Interviewer: The target is a DUF493 domain-containing protein from Geovibrionaceae, and the binder is a minibinder of 64 residues.
Target sequence: MSETMKELMEFPVIYTFKAMGTNDRKFVNDIKRVFDSKTIDSLIEKPSSKGTYISVSVTTEVADYEELQQIYMSIKNVAGLKYHL
Starting binder: NEKEEFREALIIIYEKLKEILESEGESEEDIEEFLEFFLERITGSGVSEFQKKILLEEAKELLQ

Predicted starting complex, target first:
């Protein structure tokens, strides 16, 4: 992430993370575990049209840019992840 | 304009995702399913202005 991206946000902020990957229980549970220490405002699971993939959207308060980056890195390392935002 | 720039970024990322999924051995049917899903989740559900900038940065890195 660039310095310009850091300047676009004031913290704390309510942020929705989106993780798309294989539609299995391990992937979904591993994404949820990234947020074990946080209060979750919303968690939404949506499968792809034939159910092969799944999107897990997690809305939570993020305290600062360092926390945002740490969550992104944790999501990136989840087995089965195909894309995250 | 920002709308056109965002759509161009999505195309670049879409093509990269297709390459990655092919290299991972996903079937053509599954790849099409994921790419349709990717576009739906990114365009249909809305993304924040910050998330749009993330997509733009990712697309720029892929072009270099």
């Amino acid at each position: 992430m660039s310095e310009t991206m850091k300047e676009l946000m004031e913290f704390p902020v309510i942020y929705t993370f989106k993780a798309m990957g294989t539609n299995d229980r391990k992937f979904v549970n591993d994404i949820k575990r990234v947020f074990d220490s946080k209060t979750i405002d919303s968690l939404i699971e949506k499968p792809s049209s034939k159910g092969t993939y799944i999107s897990v959207s997690v809305t939570t308060e993020v305290a600062d840019y360092e926390e945002l980056q740490q969550i992104y890195m944790s999501i990136k390392n989840v087995a089965g992840l195909k894309y995250h935002l | 304009n920002e709308k056109e720039e965002f759509r161009e970024a999505l195309i670049i990322i879409y093509e990269k995702l297709k390459e990655i999924l092919e290299s991972e051995g996903e079937s053509e049917e599954d790849i099409e399913e994921f790419l349709e899903f990717f576009l739906e989740r990114i365009t249909g559900s809305g993304v924040s202005e910050f998330q749009k900038k993330i997509l733009l940065e990712e697309a720029k890195e892929l072009l270099q």
All the structures are modelled, and every effect on binding we discuss comes from a computed interface score, not from an experiment. In the first round the edits are F34Q, F37Y and S45T. What is the net effect on binding?

Designer: A net loss, and a large one by prediction. F34 and F37 sit on the binder's helix 2. F34 lies against target residues M20, Y53 and K82, while F37 covers a patch from K46 to S55. S45, in the loop that follows, hydrogen-bonds to target K18. The model finds no reliable placement for the variant, so there are no new contacts to compare. Putting polar Q34 where a greasy ring was may contribute, but the three edits can't be separated. The start remains the best design so far.

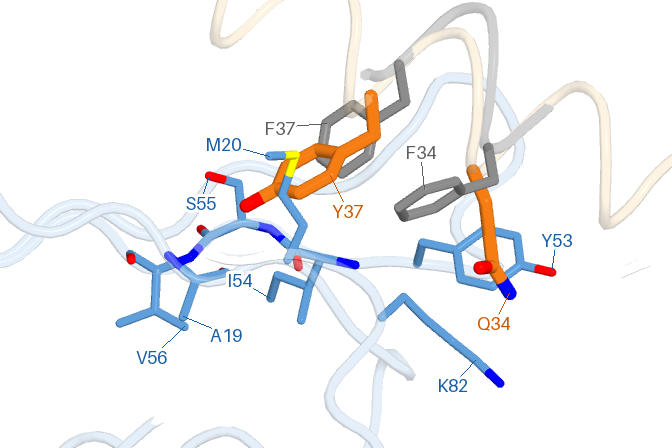
F34Q and F37Y laid onto the earlier design's pose, with the old side chains in gray, the new ones in orange and target residues including M20, Y53 and I54 in blue. Here and below, any dashes link polar atoms that lie close in one sampled model; a bond that most other predictions lack is treated as absent in the text.

Interviewer: Next come I13F on helix 1 and K53W on helix 3. Say what they do to the interaction with the target.

Designer: They loosen it considerably, according to the prediction. F13 still rests on target Y83, as I13 does. K53 lies along M5 and L8 of the target; W53 keeps M5 but trades L8 for S2. Nearby, I54 and L55 both lose L85, and S45 loses its hydrogen bond to K18. Perhaps the bulky W53 disturbs its neighbours on helix 3. The start is kept again.

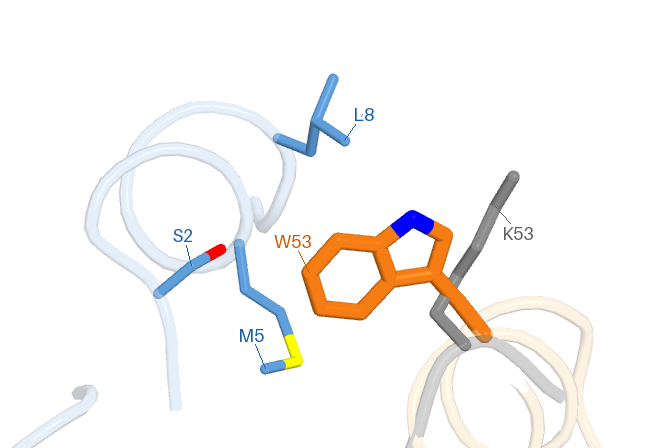
K53W beside target residues S2, M5 and L8.

Interviewer: True or false: I20Q, R41E and Q51H together would cost the binder some of its binding to the target.

Designer: False; the prediction is a plain gain, and all three edits are carried forward. On helix 1, I20 has no steady contact, whereas Q20 hydrogen-bonds to the backbone of target K82. On helix 2, R41 sits near two target lysines, K18 and K46; E41 forms salt bridges with both. On helix 3, H51 keeps Q51's bond to the backbone of T16 and its contact with Y15 and L85, and also touches T16 itself. The likeliest reason is charge: a negative side chain suits that lysine pair better than a positive one. Still, the three edits share the credit.

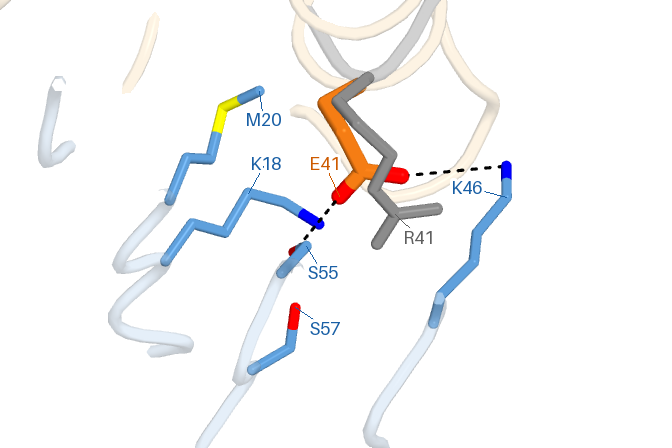
R41E near target residues K18, M20, K46, S55 and S57.

Interviewer: Can you tell me, is the variant with E2R and E36Q better, worse or the same as the best design so far?

Designer: About the same, by prediction, so neither edit is kept. Residue 2, near the start of helix 1, has no steady contact with the target as E or as R. E36, on helix 2, only grazes target S49, and Q36 loses even that. With so little contact at either site, a change of charge probably has little to act on.

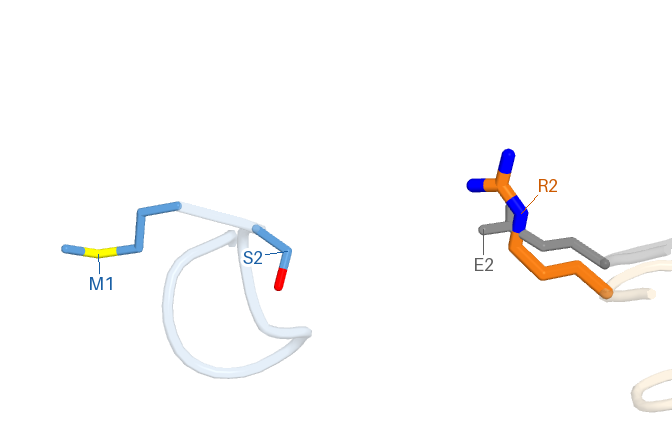
E2R, with target residues M1 and S2 drawn.

Interviewer: Is the pair Q20I and F37L likely to hurt the interaction?

Designer: Probably not; the predicted interaction stays about the same, and the best design so far stands. I20 gives up the hydrogen bond to the backbone of K82. L37 drops M20 and P47 but still covers K46, S48, Y53, I54 and S55. Elsewhere, E40 gains a salt bridge with K46 and E41 a hydrogen bond to S57. Those gains may offset the losses. The result also suggests that position 37 can do without an aromatic ring, provided the side chain stays greasy.

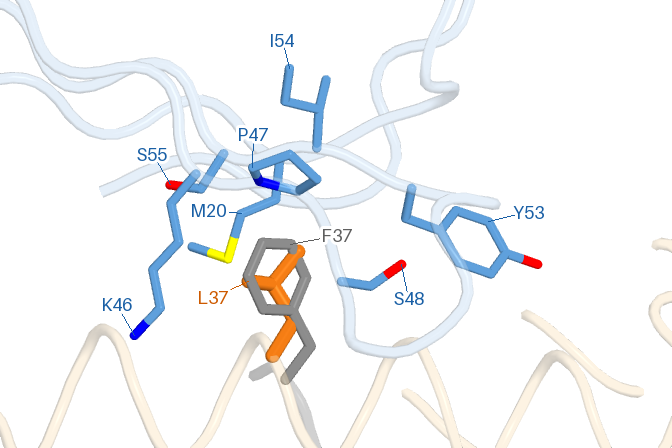
F37L over target residues including K46, S48, Y53, I54 and S55.

Interviewer: What is the net effect on binding of L21K with E58Y?

Designer: A large net loss is predicted, and the design is dropped. L21, on helix 1, lies against target K82; K21 puts a second positive charge there, which probably repels. On helix 3, E58 hydrogen-bonds to Y83 and rests on it, while Y58 hardly reaches it. The damage spreads: E24 loses its salt bridge with K82, and Q20 its bond to that residue's backbone.

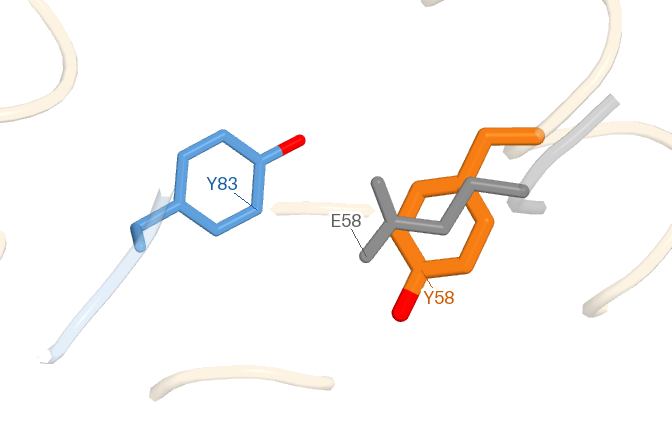
E58Y beside target residue Y83.

Interviewer: Now L21P, E36L and G46R. What do they do to the interaction?

Designer: They loosen it badly, the model predicts, so the best design so far is unchanged. P21 has no steady contact where L21 covers K82. L36 loses the faint touch on S49, and R46, in the loop after helix 2, loses G46's slight contact with K18. L17 swaps Y83 for K82. Proline commonly disrupts a helix, so L21P is a plausible culprit, though the round doesn't isolate it.

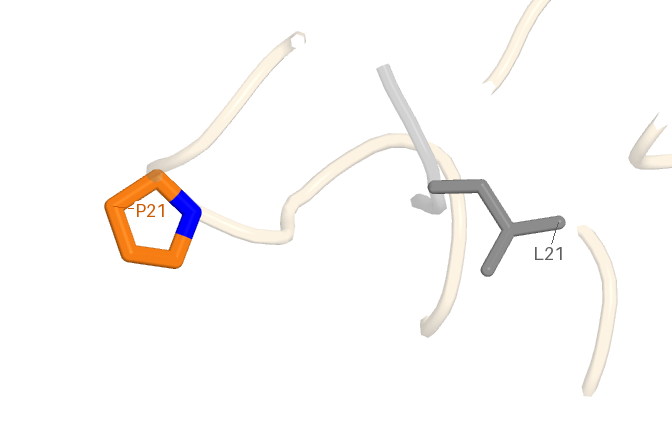
L21P, with the old binder laid onto the new pose and no target residue close enough to draw.

Interviewer: True or false: E24N, E33W and L56M would cost the binder some of its binding.

Designer: True; a large loss is predicted, and none of them is kept. E24, on helix 1, has a salt bridge with K82 that N24 can't replace, being uncharged. E33, on helix 2, hydrogen-bonds to S48 and T52 and to the backbone of K50, G51 and T52. W33 keeps only a contact with K50. Residue 56, on helix 3, has no steady contact before or after. Losing E33's hydrogen bonds probably matters, since the tryptophan makes none of them here.

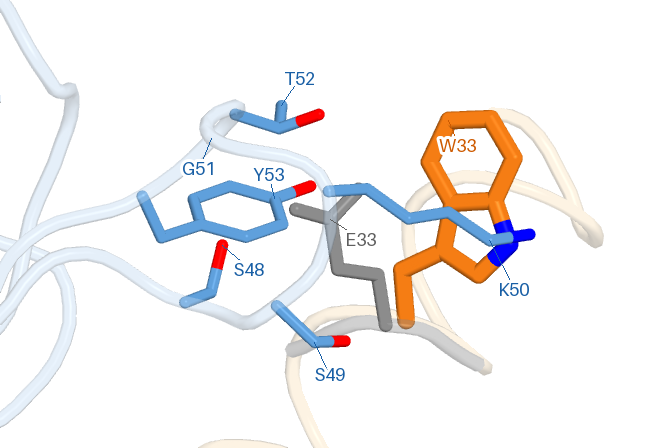
E33W at the target stretch from S48 to Y53.

Interviewer: Is the variant with F34M, H51L and I54V better, worse or the same?

Designer: Worse, by prediction, and it goes no further. M34 keeps M20, Y53 and K82 but leaves Y83. L51 holds on to L85 alone, losing Y15, T16 and the bond to T16's backbone. V54 moves from Y15 and L85 to M5. A greasy L51 can't hydrogen-bond through its side chain, which may be part of the cost.

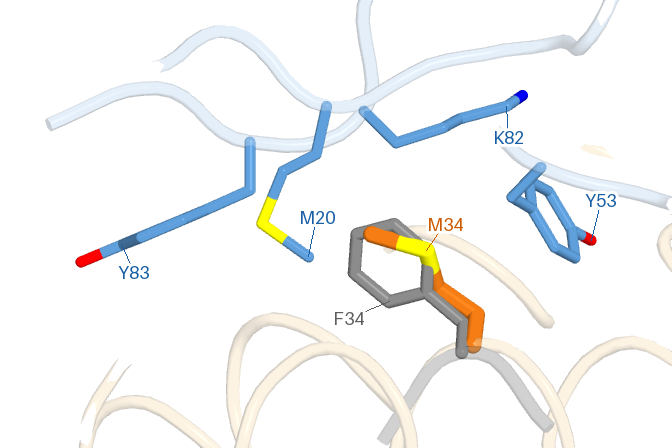
F34M beside target residues M20, Y53, K82 and Y83.

Interviewer: Are Q20E and H51N likely to hurt the interaction?

Designer: Yes, they likely do; the predicted binding is worse, and Q20 and H51 stay. E20 loses Q20's bond to the backbone of K82. N51 hydrogen-bonds to Y15 and still touches L85, but gives up T16 and its backbone. Asparagine is smaller than histidine, so it probably covers less of the target.

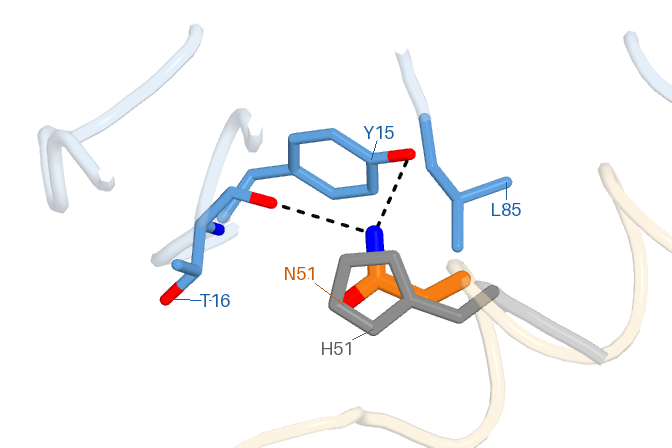
H51N near target residues Y15, T16 and L85.

Interviewer: What is the net effect on binding of F38I, E41D and L56W?

Designer: A net loss, predicted to be large, so the best design so far holds. I38, on helix 2, keeps Y83 and adds M20. D41 keeps its salt bridge with K18 but loses the one with K46. W56 still has no steady contact, despite its size. Aspartate is one carbon shorter than glutamate, which may be why it doesn't serve both lysines.

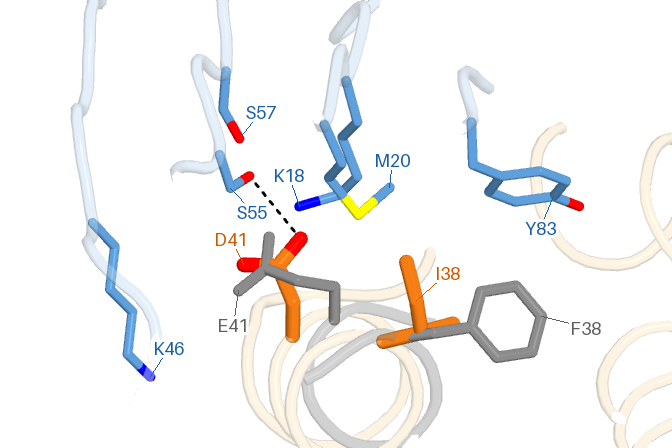
E41D and F38I near target residues including K18, M20, K46 and Y83.

Interviewer: Next, F34Y, E36Q and L55W. What happens to the interaction?

Designer: It loosens a great deal in the prediction, and all three edits are dropped. Y34 keeps M20, Y53 and K82 but not Y83. Q36 loses the slight touch on S49. On helix 3, W55 keeps L85 and gains a hydrogen bond to Y83, while its neighbour I54 loses Y15 and L85. These contacts don't fully explain so large a drop.

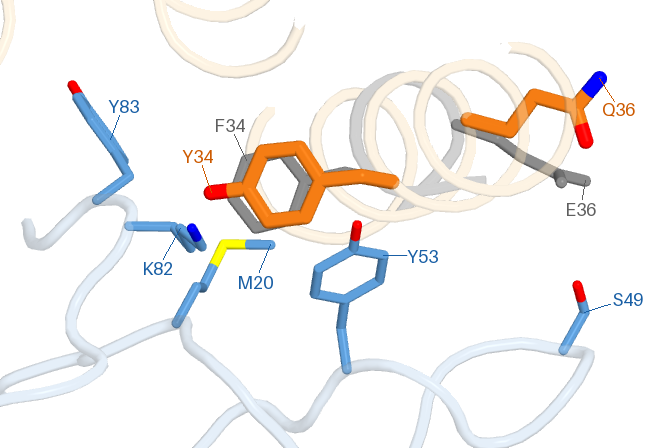
F34Y and E36Q near target residues M20, S49, Y53, K82 and Y83.

Interviewer: True or false: F37W, E41Q and E58W would cost the binder some of its binding.

Designer: True; much of it is lost, by prediction, and the earlier residues stay. W37 keeps most of F37's patch and adds a hydrogen bond to the backbone of K46. Q41 keeps its bond to S55 but loses both lysine salt bridges. W58 rests on Y83 and H84 without E58's hydrogen bond to Y83. The missing charge at 41 is a likely contributor.

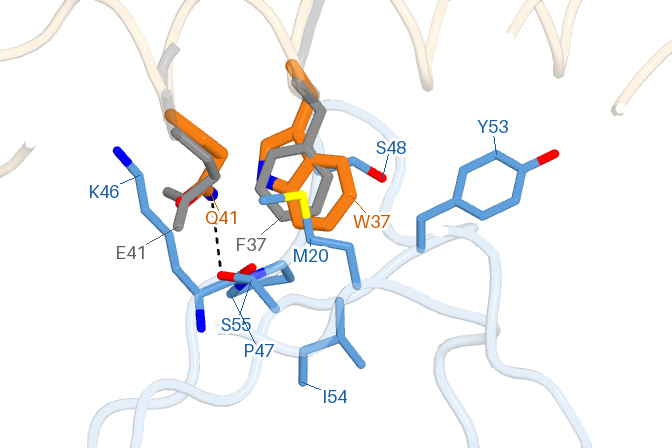
F37W and E41Q over target residues including K46, S48, Y53 and S55.

Interviewer: How does the variant with E2R, F38D and E41D compare: better, worse or the same?

Designer: Much worse, the model predicts, so it isn't adopted. R2 again has no steady contact. F38 rests on Y83, but D38 touches nothing steadily, and L39 takes up contacts with Y83 and M20 instead. D41 this time keeps K46 and loses K18. A charged D38 probably can't replace a greasy ring against Y83.

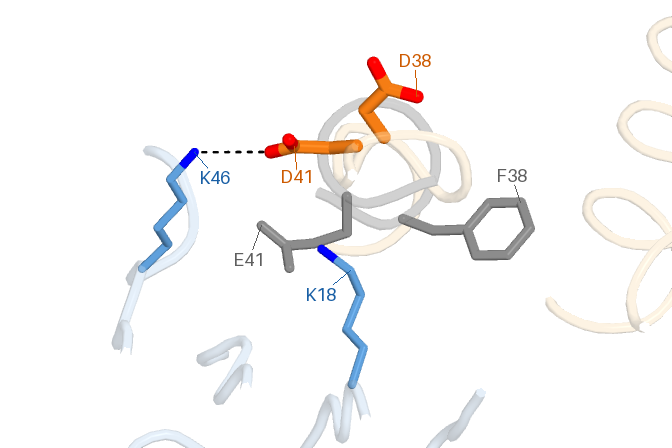
E41D and F38D near target residues K18 and K46, with the old binder laid onto the new pose.

Interviewer: Are I54Y and E57D, both on helix 3, likely to hurt the interaction?

Designer: No, they should actually help: the prediction is a plain gain, and both edits join the best design so far. I54 touches Y15 and L85. Y54 reaches M5, Y72, H84 and L85, and hydrogen-bonds to the backbone of H84. E57 has no steady contact, while D57 hydrogen-bonds to S2 and T4 and to the backbone of M5. The larger aromatic side chain probably covers more of the target, but the round doesn't divide the credit.

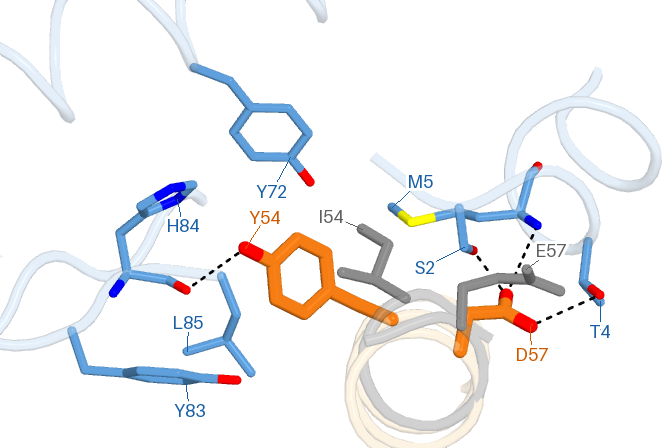
I54Y and E57D near target residues including S2, T4, M5, Y72, H84 and L85.

Interviewer: Working from that design, what is the net effect of E33F, E36M and F37Y?

Designer: A large net loss of predicted binding, so they are left out. F33 still lies on S48 and K50 but loses all of E33's hydrogen bonds. M36 has no steady contact. Y37 keeps much of F37's patch and adds bonds to the backbone of K46 and S55. As with W33, the likely cost is an aromatic ring where the target offers hydrogen bonds.

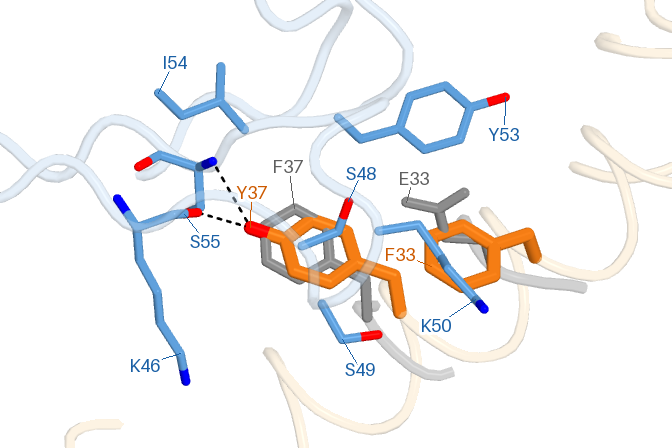
F37Y and E33F near target residues including S48, K50, Y53 and S55.

Interviewer: And E24V, F37Y and E40D: what do they do to the interaction?

Designer: They loosen it strongly, by prediction, and the best design so far stays put. V24 can't form E24's salt bridge with K82, and Q20 loses its bond to that residue's backbone. Y37 gains hydrogen bonds around K46 and S55 but lets go of Y53. D40, on helix 2, loses E40's light touch on K46. The lost charge at 24 probably contributes.

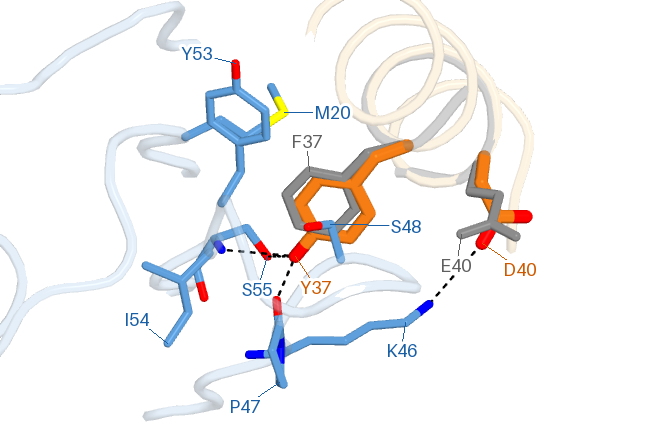
F37Y and E40D near target residues including K46, P47, S48 and S55.

Interviewer: True or false: F50A and L55A would cost the binder some of its binding.

Designer: True; the predicted binding is worse, and both original residues remain. F50, on helix 3, fills a pocket of L8, M9, V13 and Y15, of which A50 keeps only Y15. L55 rests on Y83 and L85, and A55 reaches neither. Alanine is probably just too small at these sites.

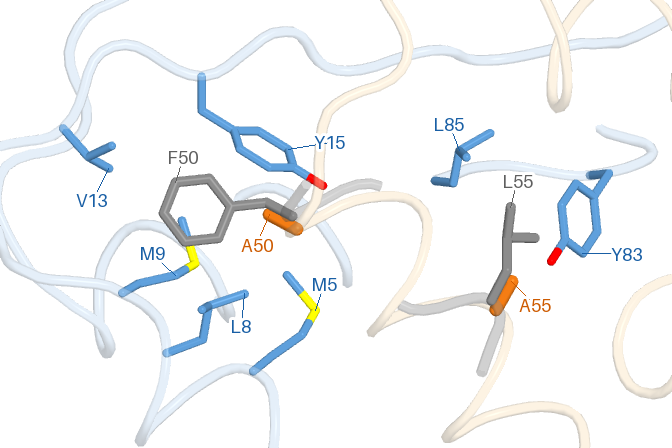
F50A and L55A near target residues including L8, M9, V13, Y83 and L85.

Interviewer: Is the variant with D30E, F38M and F50T better, worse or the same?

Designer: Worse, by prediction, so nothing changes. E30, on helix 2, stays against Y53 as D30 does. M38 exchanges Y83 for M20. T50 touches M5, M9 and Y15 but loses L8 and V13. Threonine is smaller and more polar than phenylalanine, which probably suits this greasy pocket less well.

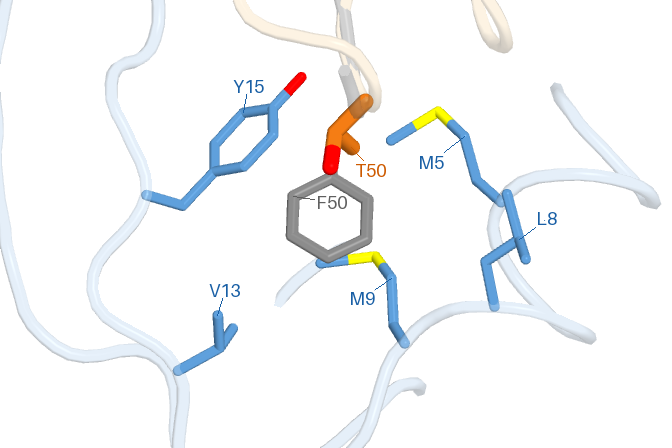
F50T near target residues M5, L8, M9, V13 and Y15.

Interviewer: So which design ends up on top?

Designer: The one carrying I20Q, R41E, Q51H, I54Y and E57D, predicted to bind better than the start.
Final binder: NEKEEFREALIIIYEKLKEQLESEGESEEDIEEFLEFFLEEITGSGVSEFHKKYLLDEAKELLQ

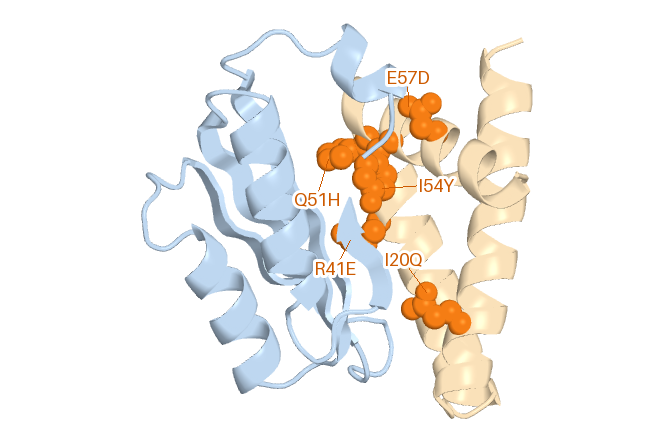
The whole final complex, with the target in pale blue, the binder in pale orange and the side chains that differ from the start as orange spheres.

Interviewer: What does this target want from a binder?

Designer: The predictions favor three kinds of side chain, each in its place. Nearly every lesson keeps some doubt, because the edits always come in groups.

The first is negative charge facing the target's lysines. E41 sits between K18 and K46, and E24 pairs with K82. Every variant that shortens or neutralises E41, or neutralises E24, is predicted to do much worse. E33 belongs here too, for its hydrogen bonds along S48 to T52; neither aromatic replacement keeps them.

The second is greasy bulk. F34, F37 and F38 on helix 2, L21 on helix 1, and F50 and L55 on helix 3 cover the target's greasy and aromatic surface. Leucine seems tolerable at 37, while the variants with tyrosine or tryptophan there all fare badly. At 50, the smaller residues tried come with losses.

The third is side chains on helix 3 that combine contact with hydrogen bonding: H51 at T16, Y54 at H84, and D57 at S2, T4 and M5.

What to avoid, then, is positive charge near K18, K46 or K82, proline within helix 1, and small or polar replacements in the greasy patches. Positions 2 and 36 look like poor places to seek gains, since changing both together makes no predicted difference.